The starting design is a 77-residue minibinder that lies against a DUF3616 domain-containing protein from an unclassified Mesorhizobium, gripping it mainly with one strand and one helix. All structures and binding outcomes here come from computation, and none has been measured.

Target sequence: MSFLDLGSLAICDLSQNGTDIFIIAGLVGDAMGPFRLYRWKPDVTPLIQHPEKLYDWPTGSEKPEGLCFLERNGKPGHLIVYDRPDESRIEGSAYAADWMATD

Starting binder: NEEDEEVYVVIKIVPNSKFGTGPSTTLRLTITAVKEKEAKGAQKPTKPMKRLLLKVLKHLPKKNPAMKKVLKKLKKQ

In silico complex, binder last:
């Protein structure tokens, strides 16, 4: 059994890419943040695991609610989608997602 | 003679017309249900991407008939 240190944030979504697990962390419900992206390399030994923080969404950002991996131009990364997105992200059957390189 | 032929969910992913700055880039995801001949040259979502698209569809207009087809097809898989 392992515990993840996400700085008192809860897990909002997970995505596995190889042996790495990528985590959107945030507060539950309608909280406006903070939201962070973590990379967890699971380790069988320590009781408490400390995933690597990759990104802090700015104060007041849209709530990230989902991610999945997507390689672009040979670079690994993730698509990120948001709960209650700004209306500018939505046009008909199109949605403007963010993409972040893993590095 | 167009009795609900088999349809396929496809996705088109292109850079958004607005440029992103900093560590992220904005990509436009266009989600449609198309017939087999149109699907041959189109990108089909992977299983993890289908899960992401179900979250996206919650935010798209629900009265769109094309989006109802996409939603129905994604839920069957």
């Amino acid at each position: 059994m392992s515990f993840l240190d996400l700085g008192s944030l809860a897990i909002c979504d997970l995505s596995q890419n190889g042996t790495d697990i990528f985590i959107i962390a945030g507060l539950v419900g309608d909280a406006m943040g903070p939201f962070r992206l973590y990379r967890w390399k699971p380790d069988v030994t320590p009781l408490i695991q400390h995933p690597e923080k990759l990104y802090d969404w700015p104060t007041g950002s849209e709530k990230p609610e989902g991610l999945c991996f997507l390689e672009r131009n040979g670079k690994p990364g993730h698509l990120i989608v948001y709960d209650r997105p700004d209306e500018s992200r939505i046009e008909g059957s199109a949605y403007a997602a963010d993409w972040m390189a893993t590095d | 003679n167009e009795e609900d032929e088999e349809v396929y969910v496809v996705i088109k992913i292109v850079p958004n017309s607005k440029f992103g700055t900093g560590p992220s880039t904005t990509l436009r995801l266009t989600i449609t249900a198309v017939k087999e001949k149109e699907a041959k040259g189109a990108q089909k979502p992977t299983k993890p991407m289908k899960r992401l698209l179900l979250k996206v569809l919650k935010h798209l207009p629900k009265k769109n008939p094309a989006m109802k087809k996409v939603l129905k097809k994604l839920k069957k898989q």

The binder's second strand pairs with the target's backbone from S93 to W99, laying L27 against target R72 and W99, and L29 against target L79 and A97. Its first helix sets L52 into a patch formed by target G66, L67, C68, L79 and V81, while K55, K58 and H59 on that helix reach target E65. Each step makes two replacements in the reference, meaning the best design so far, and is compared with it.

With R28Q+V34L, the binder is predicted to hold the target less firmly. Both sit on the second strand. Q28 rests on target A94 as the arginine does, and position 34 has no lasting contact with either side chain. These contacts do not explain the loss, and the starting design remains the reference.

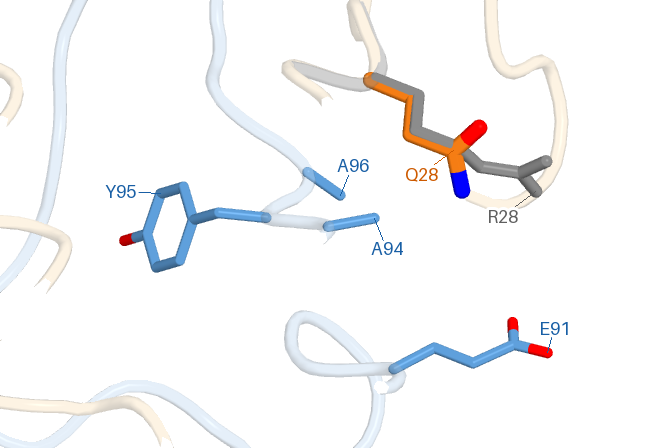
R28Q near target E91, A94, Y95 and A96, with the old side chain gray, the new one orange and target residues blue. These views use one predicted model apiece and draw its polar contacts as dashes; the discussion ignores those that don't recur across predictions.

For predicted binding, T30S+L52Y is very harmful. The variant has no reliable pose, so its contacts cannot be read. Binder T30 only grazes target S93 and A94, whereas L52 sits at the heart of the helix interface. A tyrosine may be too long and polar for the patch around target L79 and V81, though the serine could share the blame.

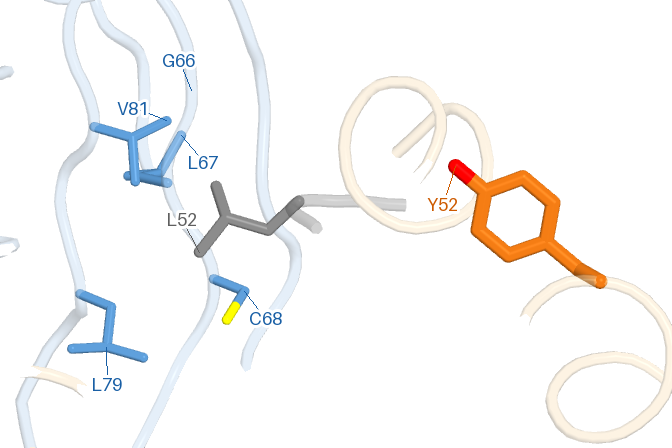
L52Y, laid onto the earlier design's pose, with target G66, L67, C68, L79 and V81.

The computed outcome of V34L+M49L is a much more stable complex. L34 again stays clear of the target, and L49 on the helix rests on target C68 as the methionine does. Binder I11 takes over from I13 against target L70, and binder F19 gains contact with target D86 and S88. Leucine is less flexible than methionine and may settle the helix better, but neither replacement is tested alone. Both carry forward into the new reference.

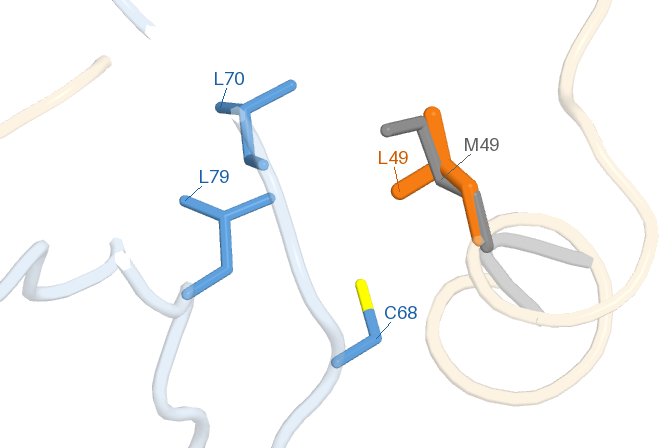
M49L with target C68, L70 and L79.

With L29I+P48K, the modelled hold is far weaker. I29 keeps the contact with target L79 but loses A97 and the backbone hydrogen bond to Y95. K48, replacing a helix proline that skims target C68, forms a salt bridge with target D13 and hydrogen bonds to the backbone of L14 and L67. The pose shifts, which suggests that these new polar contacts cannot make up for disturbed strand pairing.

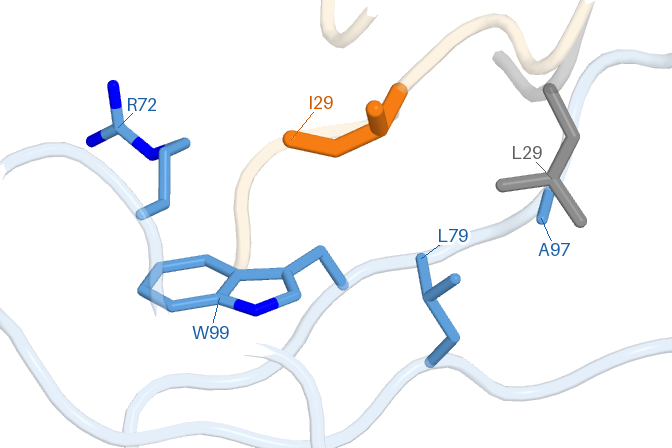
L29I, with the old binder laid onto the new pose, beside target R72, L79, A97 and W99.

For binding, F19N+T30Q is predicted to be severely damaging. In the binder's loop, F19 lies across target D86, S88, R89 and A96, while the smaller, polar N19 finds no steady partner. Binder K18 also loses its hydrogen bond to target S88. Q30 brushes the same residues as the threonine, so the visible damage is in the loop, although that does not establish the cause.

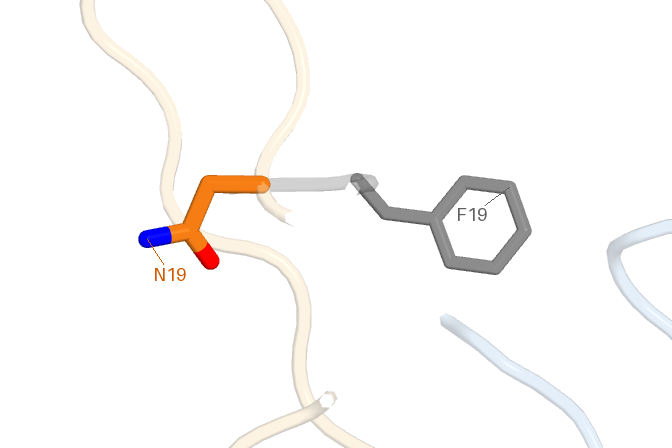
F19N, with the old binder laid onto the new pose and no target residue close enough to draw.

F19N+P23A leaves the modelled complex about as stable as the reference. This time N19 hydrogen bonds to target S88 and touches R89, and A23 in the same loop keeps the proline's contact with target Y55. The aromatic ring at 19 therefore looks dispensable, which turns suspicion for the previous loss toward T30Q. With no gain, the reference stands.

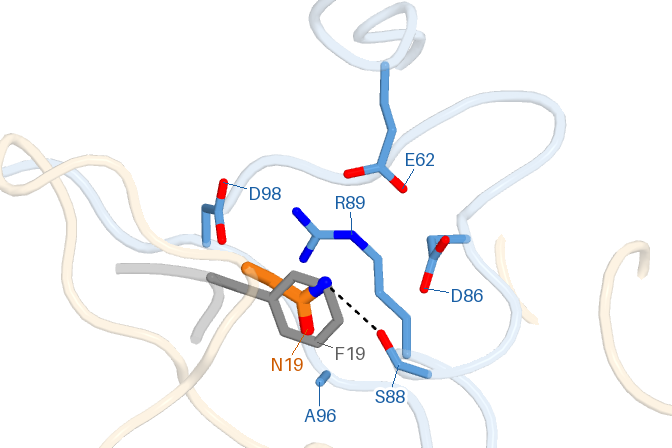
F19N with target E62, D86, S88, R89, A96 and D98.

With L29F+L60A, the binder is expected to grip less firmly. F29 preserves the leucine's packing and its backbone bond. On the helix, L60 covers target I90 and S93, but A60 hardly reaches I90, and neighbouring H59 loses its contacts with target Y82 and P85. Lost nonpolar bulk at this end of the helix is a plausible cause, though the larger ring at 29 may also cost something.

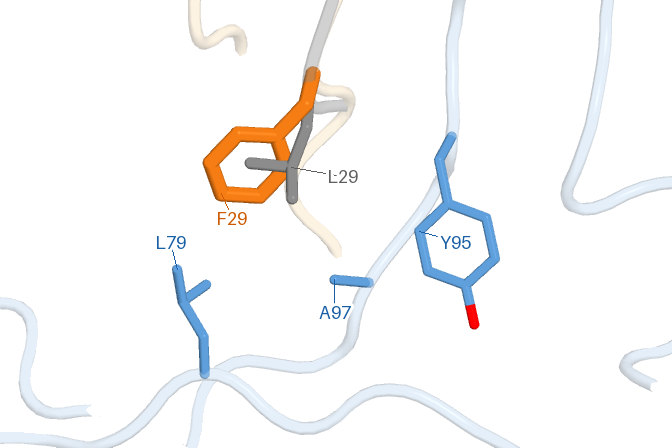
L29F with target L79, Y95 and A97.

For computed binding, L29S+H59I is very harmful. S29 gives up the nonpolar packing, and its backbone bond moves from target Y95 to A97 as the pose shifts. I59 still touches target E65 and D83, but its side chain cannot make the histidine's hydrogen bonds to E65 and the Y82 backbone. Each residue seems mismatched to its site, one too polar and the other too greasy.

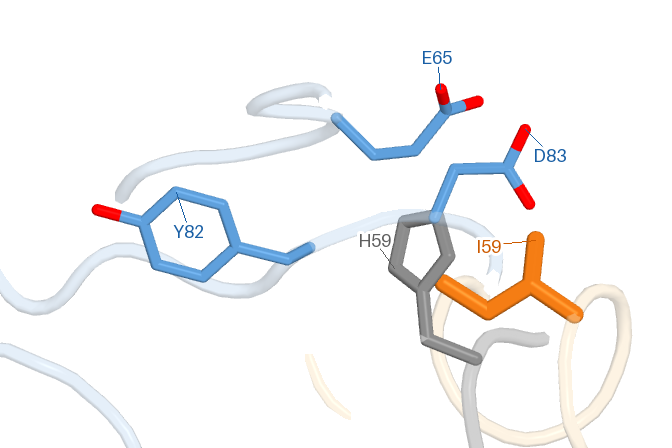
H59I, with the old binder laid onto the new pose, near target E65, Y82 and D83.

The predicted outcome of L27R+H59Q is strong destabilization. Binder L27 nestles among target R72, L79 and W99. An arginine there brings a positive charge close to R72, and its backbone bond moves from target A97 to W99 in a shifted pose. Q59 keeps the histidine's hydrogen bonds and adds one to the backbone of target R84, so charge repulsion and lost packing at 27 are the likelier culprits.

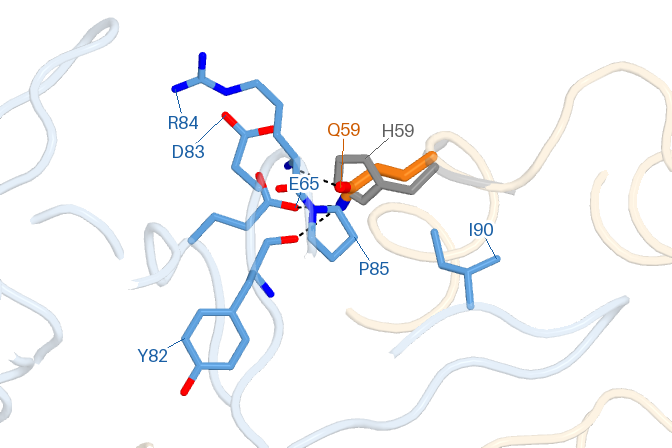
H59Q with target E65, Y82, D83, R84, P85 and I90.

With L27W+R51N, the modelled binder holds on far less firmly. W27 retains the leucine's contacts and also reaches target L70. On the helix, R51 has a salt bridge to target D13 and a hydrogen bond to the L67 backbone, and N51 makes neither, although binder K55 picks up D13. Either the lost arginine or crowding by the indole could be responsible.

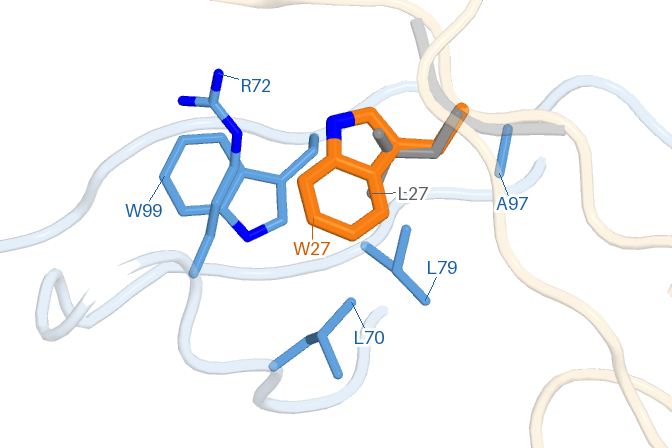
L27W with target L70, R72, L79, A97 and W99.

For binding, P48F+L49F is computed to be highly detrimental. F48 merely brushes target C68, as the proline does. F49 extends beyond C68 to target L79, while binder L27 loses its own contact with L79. The ring may be intruding on space that the strand needs, and removing the proline could also alter the helix.

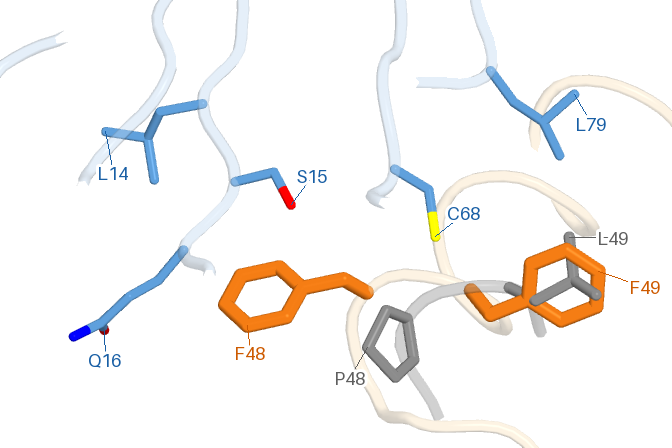
P48F and L49F with target L14, S15, Q16, C68 and L79.

G20S+P61I is predicted to stabilize the complex. Neither S20 in the loop nor I61 in the helix makes steady contact, and the proline's light touch on target I90 and G92 disappears. The gains are nearby, where binder K18 forms a salt bridge with target D86, L60 reaches target Y95, and K63 hydrogen bonds to the backbone of target E87. Replacing a flexible glycine and a helix-distorting proline may position those neighbours better. The pair carries forward into the new reference.

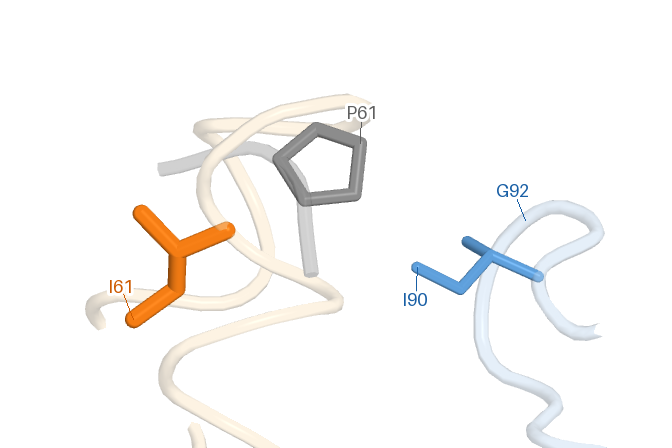
P61I with target I90 and G92.

With P23V+T30F, the predicted hold is much weaker. V23 keeps target Y55 but loses the proline's contact with M100, F30 settles on target A94, and binder K18 and F19 both let go of target D86. Every step that replaces T30 has fared badly, so this threonine may support the strand despite its slight contact, but it is never changed alone.

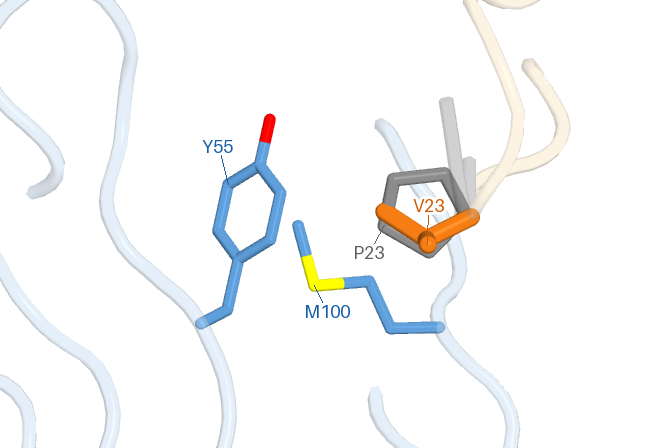
P23V with target Y55 and M100.

For modelled binding, T25W+R51Y is inconsequential, and the reference stays. W25 keeps the strand's backbone bond to target W99 and adds packing against it. Y51 drops the arginine's contacts, with binder K55 again taking over target D13. Unless gain and loss cancel, R51 is replaceable, which points toward L27W as the trouble in the earlier L27W+R51N pair.

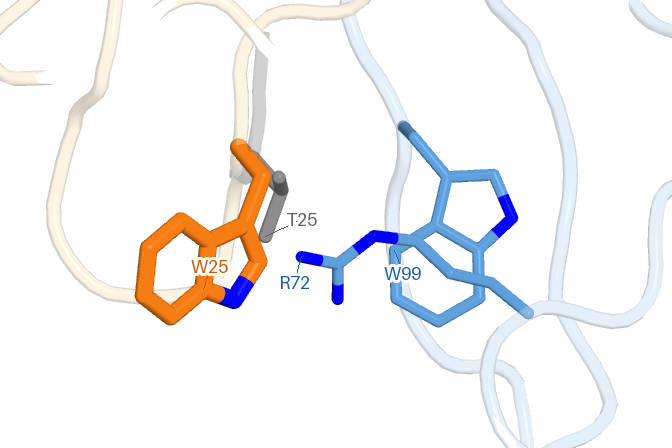
T25W with target R72 and W99.

The expected outcome of L29A+R51K is a less stable complex. K51 keeps the salt bridge to target D13, with its backbone partner switching from L67 to L14. A29 loses the packing on target L79 and A97 and the backbone bond to Y95. Since the charge at 51 survives, the vacated leucine site is the more probable cause.

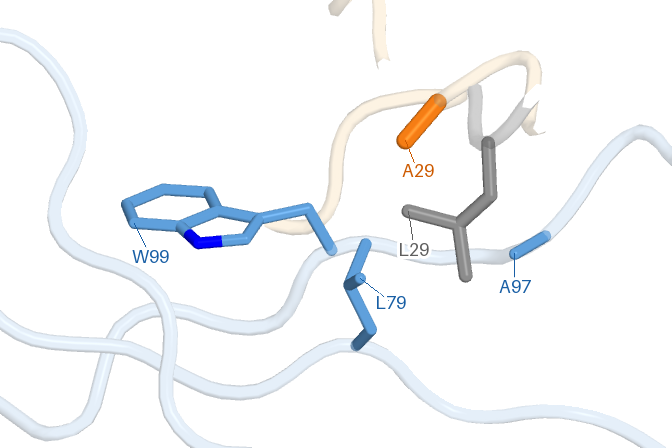
L29A, with the old binder laid onto the new pose, beside target L79, A97 and W99.

With K18E+R28S, the binder is predicted to hold about as firmly as before, so neither is kept. E18 trades the salt bridge with target D86 for a like-charge approach, yet still hydrogen bonds to S88. S28 only skims target A94 to A96. Both sites appear forgiving, perhaps helped by new contacts from binder F19 to target A96 and from S24 to target M100.

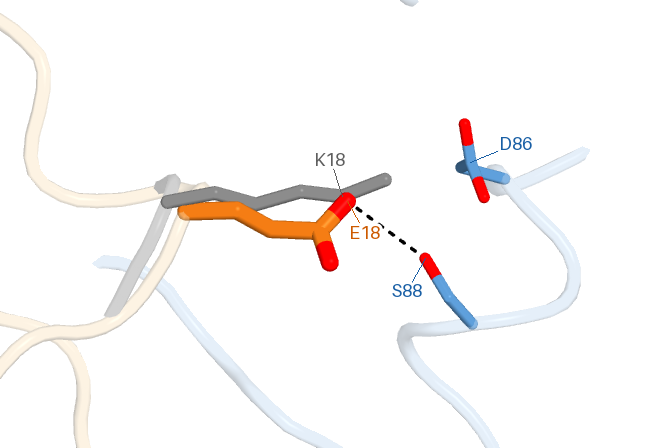
K18E with target D86 and S88.

For computed binding, L29S+K55R is very harmful. R55 on the helix adds a salt bridge to target D13 and a hydrogen bond to the E65 backbone, but S29 has no lasting contact. The pose shifts, and V10 of the binder's first strand now pairs with target S93 and Y95. Losing the leucine probably unseats the second strand, as it seems to with L29S+H59I.

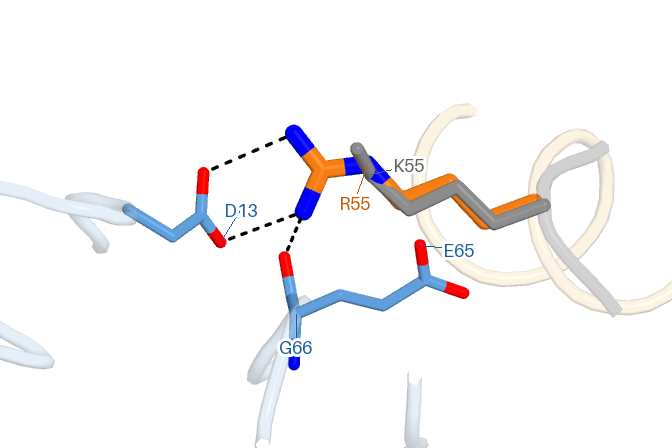
K55R with target D13, E65 and G66.

The best design overall is the reference carrying G20S+V34L+M49L+P61I. It is predicted to bind far better than the start, with a confidently modelled interface.

Final binder: NEEDEEVYVVIKIVPNSKFSTGPSTTLRLTITALKEKEAKGAQKPTKPLKRLLLKVLKHLIKKNPAMKKVLKKLKKQ

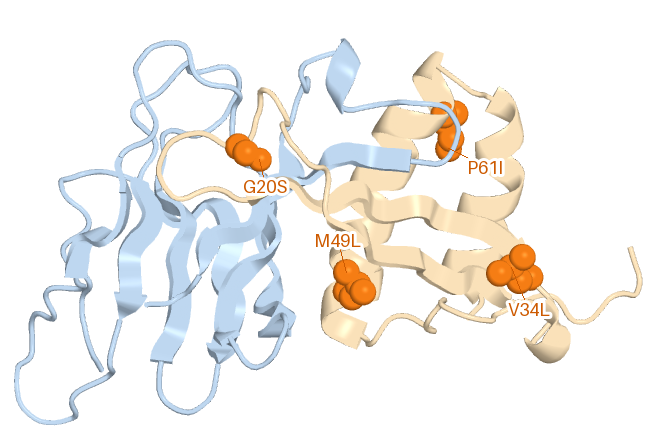
The final complex, with the target pale blue, the binder pale orange and side chains that differ from the start as orange spheres.

The predictions favor a binder strand paired with target S93 to W99, with leucines at binder 27 and 29 against the surface around target L79. Every pair that replaces either leucine does worse, and positive charge facing target R72 looks especially unsuitable. On the helix, they favor leucines at 49 and 52 over target C68, a nonpolar side chain at 60 large enough to cover target I90, and a hydrogen-bonding residue such as histidine at 59 for target E65 and Y82. A basic residue at binder 51 or 55 can serve target D13, while binder 18 and 19 appear more tolerant.

The models argue for keeping binder T30 and against aromatic rings at binder 27, 48, 49 and 52, although paired replacements leave individual blame uncertain. They also suggest looking beside the interface, since three of the four retained replacements make no steady contact with the target.